Mutating a nanobody against N-formylglutamate amidohydrolase

The target is N-formylglutamate amidohydrolase from Candidatus Dojkabacteria, possibly a single domain of it: MKRNEYVEIIEGRIPVLLSAPHVYPHRRPSLTLSYKGGEEFTDMIVREICGNTGAWGIIQAKETPFDPNYHKIMDNPYKEAVAQIIKIGNITKFLDIHGLNLSNEYDLGIYYPSKYFKSINLSKDISNAVDKGKLRGINSCIFRLNDDLEETLGEYVASELKVPSVQLEVARYIRESDKLRNAFIGNLSEYVLL

The starting nanobody, numbered sequentially along its chain: QVQLQESGGGLVQSGGSLRLSCAASRNIFEFFVMGWYRQAPGNQRELVASISSTGRTDYVDSVKGRFTISRDIAENTVYLQMNSLNPEDTAVYYCKGNRIERSVLLEYWGKGTQVTVSS

Co-folded model of the target and the binder:
Amino acid sequence: MKRNEYVEIIEGRIPVLLSAPHVYPHRRPSLTLSYKGGEEFTDMIVREICGNTGAWGIIQAKETPFDPNYHKIMDNPYKEAVAQIIKIGNITKFLDIHGLNLSNEYDLGIYYPSKYFKSINLSKDISNAVDKGKLRGINSCIFRLNDDLEETLGEYVASELKVPSVQLEVARYIRESDKLRNAFIGNLSEYVLL
Amino acid sequence: QVQLQESGGGLVQSGGSLRLSCAASRNIFEFFVMGWYRQAPGNQRELVASISSTGRTDYVDSVKGRFTISRDIAENTVYLQMNSLNPEDTAVYYCKGNRIERSVLLEYWGKGTQVTVSS
């Protein structure tokens, strides 16, 4: 029996799971030897929302030789832990926190899985919830994930586990600013508590 | 305490078959995914096949079409049927399950069973 070194779990008391799978560098599927950089501050966002709300959290604890978001569950302890937490915590909403690495024409990308209609409503609820206070006027775009042979965490959770899920891509300038990051955390925490 | 025990290894001629068993001391549904790994001398341990609690199976390319993972829930046992064996399949085969206990992801491994494929 050995503690898995790649996965950190934050125990919660409400049926919401937040995830930060790309905090550190990781190896992508089909990109042997290639690594992708980490998405800074996504762990802080998850930790602080969990602290504010009592939601469950899961965080990439260190650099991984696999991609927590894309590797199939057969050798992906992060995705396996997500599945187990969903059962243990009776999770009814899954919020997957990612970062935009390059500037885009939008500040927040909200990606919902194609195969579970309750994820669409979740994406709309989050878009409205974030557009408050210091983030009023935030340019949020809602996208549908394409169905493919390689499942992302959100697609897996929605299609296989039947839990509404969204993948949130937060702009770097929001994550790096204490003021804007804290506003995002606060706004999303209010939504999680509803 | 959770225990995993492999059996069914041995010496077999090239082209032959073996069936490995992994007996769990607890209900196998307590592991969301159970898998078979193998390690040849001088190599790193590699995943071979996995089966989820919903029955979904996955295989590495080198064994697709030759190996079949299955389970018997009533017996708390996971199997690996290995057909068309070749010398490159020679390794110690390990059973693995992961389980969350007290908000920690724990890895459980069997002791392994040797498979030797002669030419």
């Amino acid at each position: 029996m050995k503690r898995n070194e790649y996965v950190e779990i934050i125990e919660g008391r409400i049926p919401v799971l937040l995830s930060a799978p790309h905090v550190y560098p990781h190896r992508r599927p089909s990109l042997t030897l290639s690594y992708k950089g980490g998405e800074e501050f996504t762990d802080m966002i998850v930790r602080e929302i969990c602290g504010n709300t009592g939601a469950w959290g899961i965080i990439q604890a260190k650099e991984t030789p696999f991609d927590p978001n894309y590797h199939k569950i057969m050798d992906n302890p992060y995705k396996e832990a997500v599945a187990q937490i969903i059962k243990i915590g009776n999770i009814t909403k899954f919020l997957d926190i990612h970062g935009l690495n390059l500037s885009n024409e939008y500040d927040l990308g909200i990606y919902y899985p194609s195969k579970y209609f309750k994820s669409i409503n979740l994406s709309k609820d989050i878009s409205n919830a974030v557009d408050k206070g210091k983030l009023r006027g935030i340019n949020s775009c809602i996208f549908r994930l394409n169905d493919d042979l390689e499942e992302t965490l959100g697609e897996y959770v929605a299609s296989e586990l039947k839990v509404p899920s969204v993948q949130l891509e937060v702009a770097r300038y929001i994550r790096e600013s204490d003021k804007l990051r804290n506003a995002f955390i606060g706004n999303l925490s209010e939504y999680v508590l509803l | 305490q959770v225990q995993l025990q492999e059996s069914g290894g041995g010496l077999v001629q090239s082209g032959g078959s073996l069936r490995l068993s992994c007996a769990a001391s607890r209900n196998i549904f307590e592991f969301f995914v159970m898998g078979w790994y193998r390690q040849a001398p001088g190599n790193q341990r590699e995943l071979v096949a996995s089966i989820s609690s919903t029955g979904r199976t996955d295989y590495v390319d080198s064994v697709k079409g030759r190996f079949t993972i299955s389970r018997d829930i009533a017996e708390n046992t996971v199997y690996l049927q290995m057909n068309s064996l070749n010398p490159e399949d020679t390794a110690v085969y390990y059973c693995k399950g992961n389980r969350i206990e007290r908000s920690v992801l724990l890895e459980y491994w069997g002791k392994g069973t040797q498979v030797t494929v002669s030419s």

All structures and binding effects here, however plausible, are predictions rather than measurements.

1. Problem: In the model, does S50L with S103A tighten or loosen the complex? Solution: It tightens it. In CDR2, L50 keeps serine's contact with target M74 and also reaches D75. In CDR3, A103 gives up a hydrogen bond to target E11 and a contact with I9, but still rests against E11. Leucine's larger nonpolar surface may help, though neither mutation is tested alone. This mutant becomes the parent sequence, the base for further mutations.

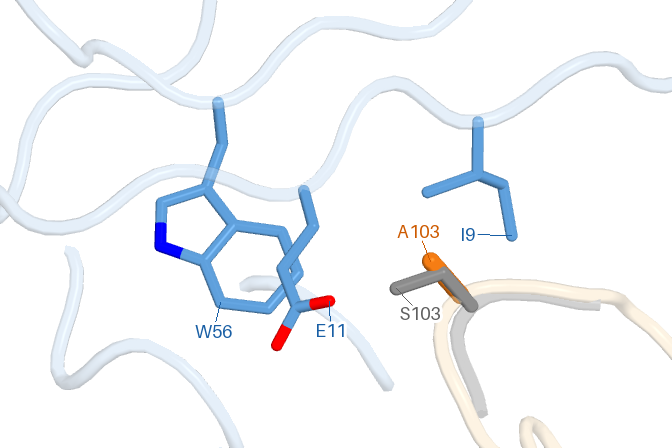
S103A near target I9, E11 and W56, with the old side chain gray, the new one orange and target residues blue. Here and below, any dashes link polar atoms that lie close in one sampled model; the text counts only contacts that most of the models share.

2. Problem: Would I100T with L106F likely compromise the binder's hold? Solution: Yes, severely, and no reliable binding arrangement is predicted. In CDR3, I100 nestles among target I9, A81, Q84, I85 and I88, while L106 lies against M1 and R3. Smaller, more polar threonine probably suits the largely hydrophobic patch poorly. The parent sequence stays.

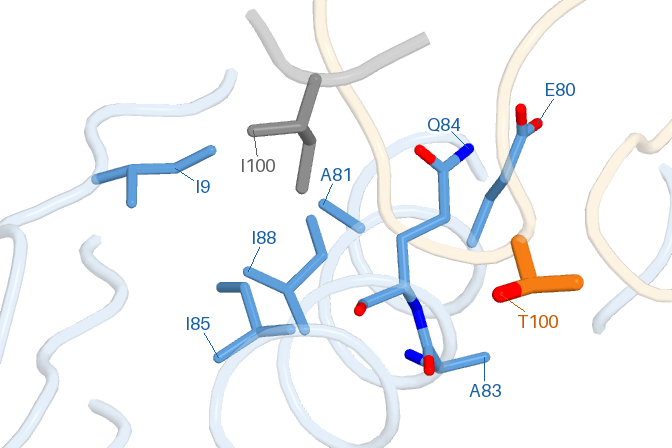
I100T laid onto the parent's pose, near target I9, Q84, I85 and I88.

3. Problem: If we introduce F31H and I100F, should we expect improvement? Solution: No, expect a steep decline, with no dependable placement on the target. F31 in CDR1 has no consistent contact to lose, so suspicion falls on position 100. Phenylalanine is hydrophobic, but its ring may not fit where isoleucine does.

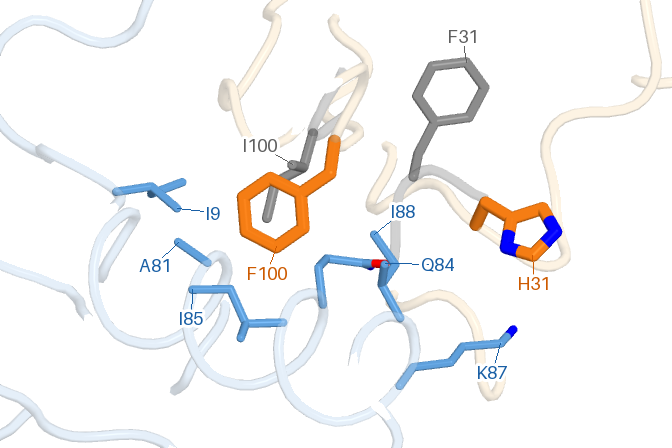
I100F and F31H, with target I9, I85, K87 and I88.

4. Problem: If I introduce F32G and N98S, does predicted binding go down? Solution: No, it holds roughly steady, and the parent sequence stays. Removing the CDR1 ring loses most contact with target E80, A83 and Q84. In CDR3, S98 drops asparagine's hydrogen bond to target E80 but keeps the backbone bond to Q84. Binder V33 gains a backbone bond to E80, which may compensate.

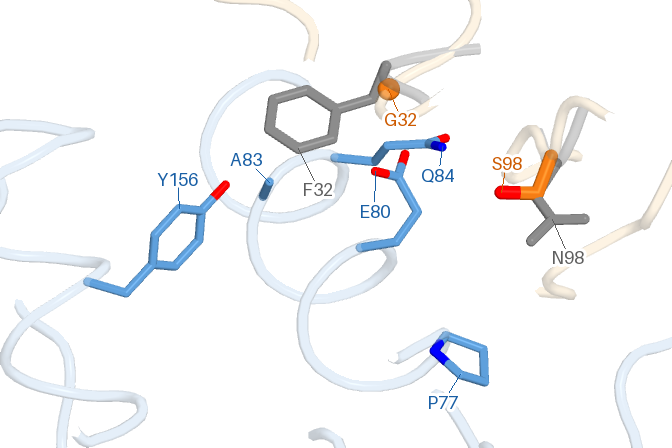
F32G and N98S, with target E80, A83 and Q84.

5. Problem: What consequence do L105I and L106Y have for predicted binding? Solution: It becomes much weaker, and the model cannot settle on a complex. L105 in CDR3 pairs its backbone with target N4 and lays its side chain against V7, P77 and A81. Isoleucine's branch near the backbone could disturb that fit, or tyrosine could crowd target M1 and R3.

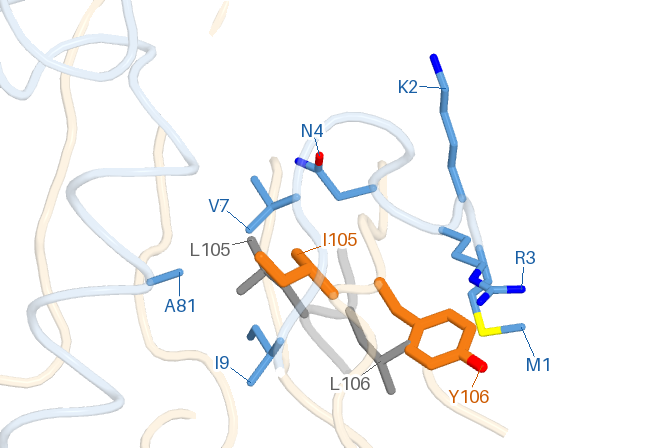
L105I and L106Y, with target M1, R3, N4, V7 and A81.

6. Problem: Is the N98R, E107Y mutant predicted to bind better, worse or the same as the parent sequence? Solution: Far worse, with no trustworthy arrangement. Arginine might seem a natural partner for target E80, but may be too long here. Tyrosine replaces a CDR3 glutamate that hydrogen-bonds to target N4 and pairs its backbone with K2. Either mutation could be responsible.

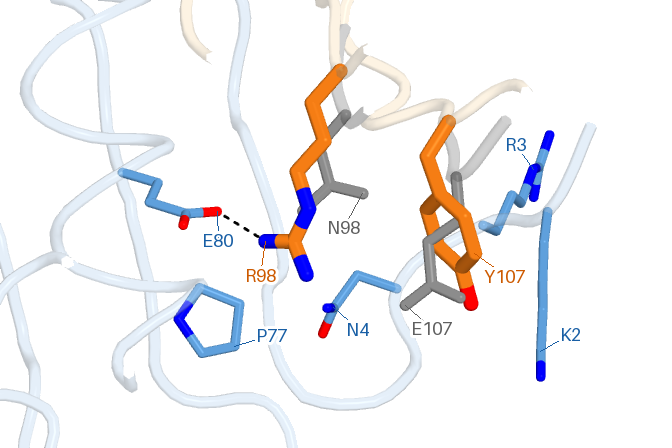
E107Y and N98R, with target K2, N4 and E80.

7. Problem: In the model, does I100T with L106E tighten or loosen the complex? Solution: It loosens it greatly, leaving the binder's position uncertain. Glutamate could in principle pair with target R3, yet threonine at 100 fares as badly with this partner as with phenylalanine. That points toward the lost isoleucine without clearing position 106.

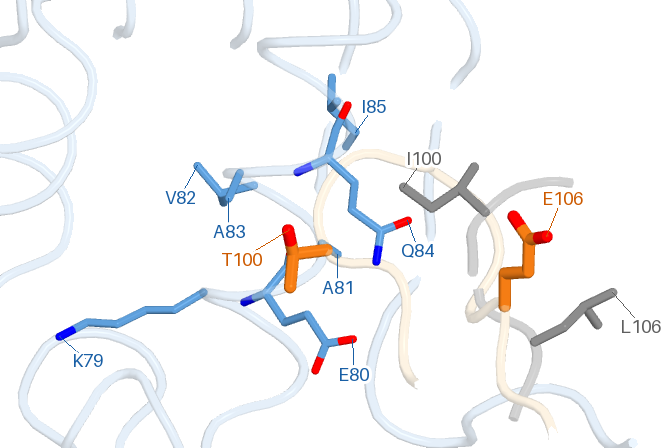
I100T and L106E laid onto the parent's pose, with target A81, Q84 and I85.

8. Problem: Would N98E with L106A likely compromise the hold? Solution: Yes, badly, and no convincing complex emerges. E98 puts a negative charge where asparagine hydrogen-bonds to target E80, inviting repulsion. A106 removes most of the side chain that covers target M1 and R3.

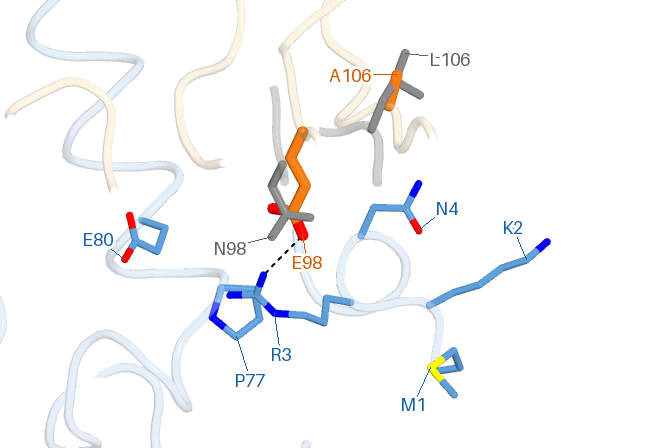
N98E and L106A, with target M1, R3 and E80.

9. Problem: If we introduce F32N and S52I, should we expect improvement? Solution: No, expect a large decline. The binder shifts: N32 meets target I88 instead of E80, A83 and Q84, and I52 in CDR2 grazes K87, where serine grazed M74. Binder N98 loses its backbone bond to target Q84, and binder E107 approaches the like-charged target E80. Since glycine was tolerated at 32, losing the ring seems an insufficient explanation.

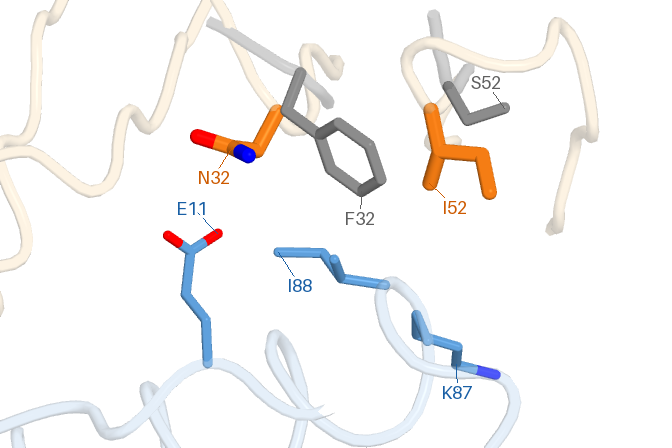
F32N and S52I near target E11, K87 and I88, with the old binder laid onto the new pose.

10. Problem: If I introduce F31L and L50F, does predicted binding go down? Solution: No, it stays about level. L31 gains contact with target K87, and F50 keeps target M74 while trading D75 for E80. Binder F32 loses target E80 and A83, so gains and losses may cancel. Neither mutation is kept.

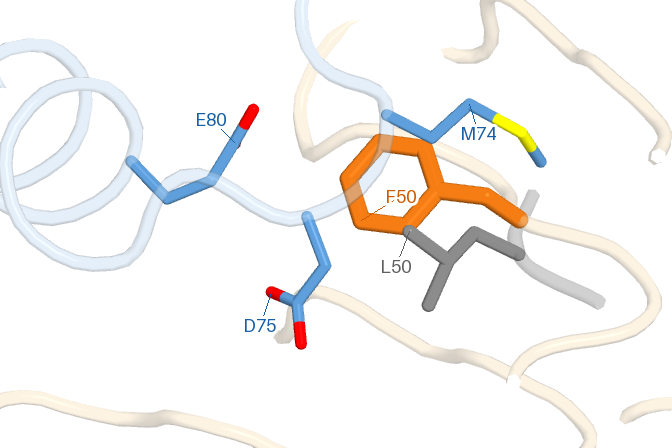
L50F beside target M74, D75 and E80.

11. Problem: What consequence do L105W and L106I have for predicted binding? Solution: It becomes far weaker. W105 keeps the backbone pairing with target N4, but leaves P77 and reaches E80 and Q84. I106 retains target M1 and loses R3, while binder I100 loses target A81. Tryptophan may be too bulky to sit well here.

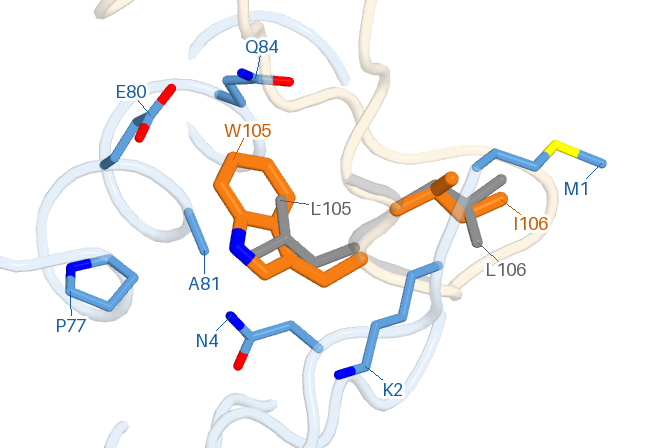
L105W and L106I, with target M1, N4, P77, E80 and Q84.

12. Problem: Is the R99A, L105F mutant predicted to bind better, worse or the same? Solution: Better. F105 preserves leucine's contacts with target N4, V7, P77 and A81, and adds E80. CDR3 position 99 only brushes target Q84 before and after. The ring plausibly fills its site more fully, though removing arginine may contribute. Despite a lost salt bridge between binder R56 and target E160, this becomes the parent sequence.

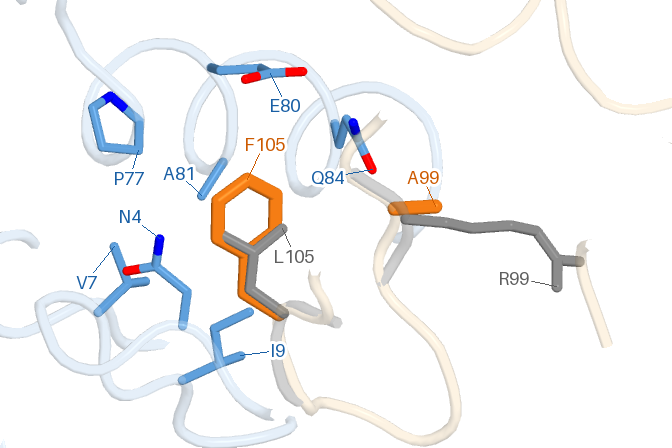
L105F and R99A, with target N4, V7, P77, E80 and Q84.

13. Problem: In the model, does I100N with F105W tighten or loosen the complex? Solution: It loosens it sharply, and no arrangement is credible. Asparagine brings a polar amide to target I9, I85 and I88, while tryptophan may again overfill the neighbouring site by V7 and P77.

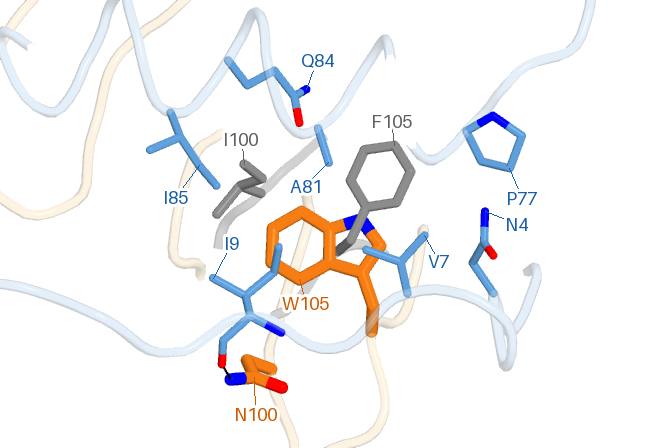
F105W and I100N, with target V7, I9, P77 and I85.

14. Problem: Would I51L with A103Q likely compromise the hold? Solution: Yes, heavily, with the binder's placement unresolved. I51 in CDR2 only skims target M74, and A103 rests against target E11. Glutamine may need more room than serine or alanine, or leucine may disturb the nanobody's own core. The contacts do not settle it.

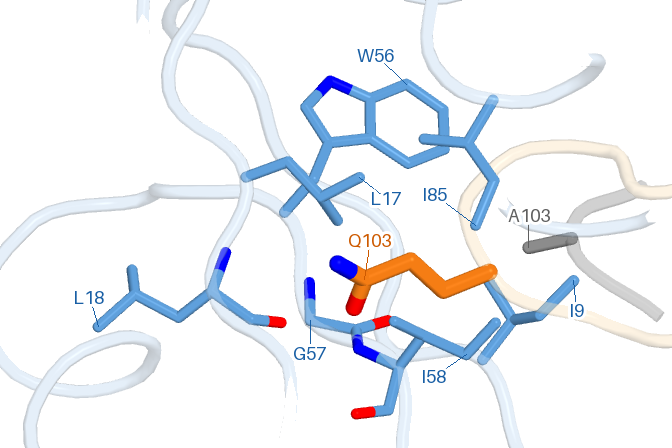
A103Q laid onto the parent's pose, near target I9, W56 and I85.

15. Problem: If we introduce L50Y and I100S, should we expect improvement? Solution: No, expect a major decline and no well-defined complex. The similar phenylalanine was tolerated at 50 beside target M74, so the likelier cause is serine, which offers little to target I9, I85 and I88.

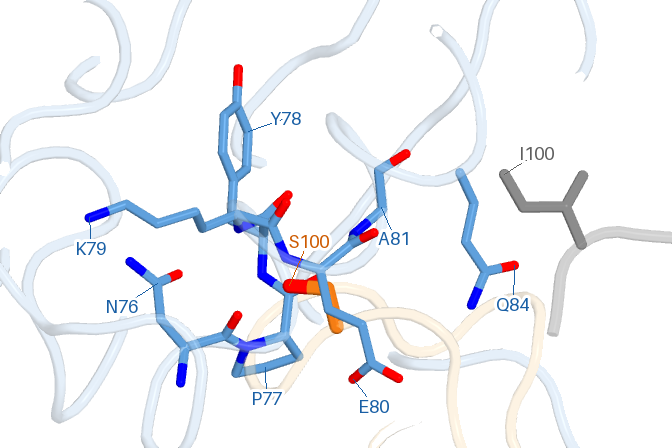
I100S laid onto the parent's pose, near target E80, A81 and Q84.

16. Problem: If I introduce V33S and T57I, does predicted binding go down? Solution: No, it goes up. S33 in CDR1 stays against target E80, shedding valine's backbone bond to it and contacts with I73 and M74. I57 in CDR2 loses threonine's faint touch on target M74. Binder F32 loses contacts too, but hydrogen bonds appear from binder E30, F31 and Y37 to target K87, Q84 and D75 respectively, the first two involving backbone. Smaller serine may let CDR1 resettle. Both mutations join the parent sequence.

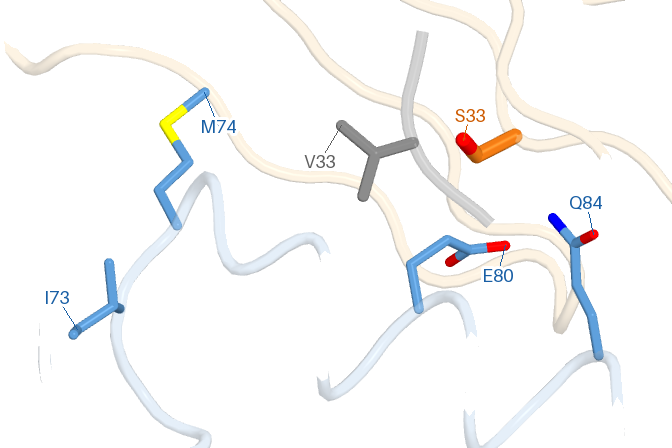
V33S near target I73, M74, E80 and Q84.

17. Problem: What consequence do S33N and Y59H have for predicted binding? Solution: It becomes much weaker. N33 gains a hydrogen bond to target E80, but binder S53 loses its bonds to that residue and its contact with Q84. CDR2 position 59 hardly reaches target M74 either way. Asparagine may displace a more useful partner for E80, so the parent sequence stays.

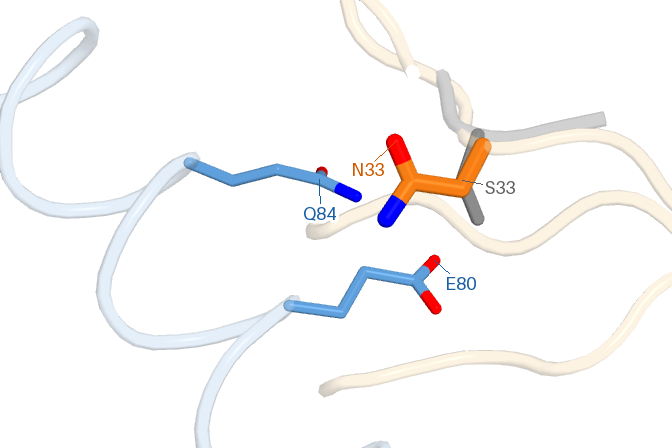
S33N beside target E80 and Q84.

The best design overall is mutant 16, carrying V33S, S50L, T57I, R99A, S103A and L105F, and predicted to bind far better than the start: QVQLQESGGGLVQSGGSLRLSCAASRNIFEFFSMGWYRQAPGNQRELVALISSTGRIDYVDSVKGRFTISRDIAENTVYLQMNSLNPEDTAVYYCKGNAIERAVFLEYWGKGTQVTVSS

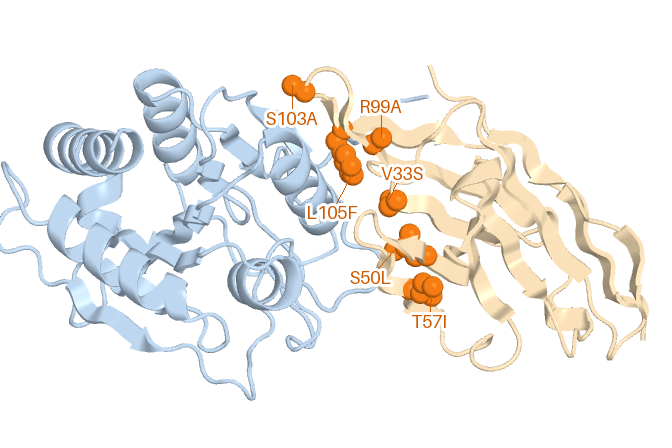
The final complex, with the target pale blue, the binder pale orange and the changed side chains as orange spheres.

The predictions favor an interface carried by CDR3, although paired mutations leave individual credit uncertain. They favor isoleucine at 100 against target I9, A81, I85 and I88, and phenylalanine or leucine at 105 against target V7, P77 and A81. Alongside these go leucine at 106 over target M1, E107 bonding to target K2 and N4, and a small residue at 103. Elsewhere they favor leucine or phenylalanine at 50 on target M74, and serines at 33 and 53 beside target E80, with asparagine or serine at 98.

They argue against polar or aromatic replacements at 100, tryptophan or isoleucine at 105, long charged side chains at 98, and adding a hydrogen bond to target E80 at the expense of existing ones.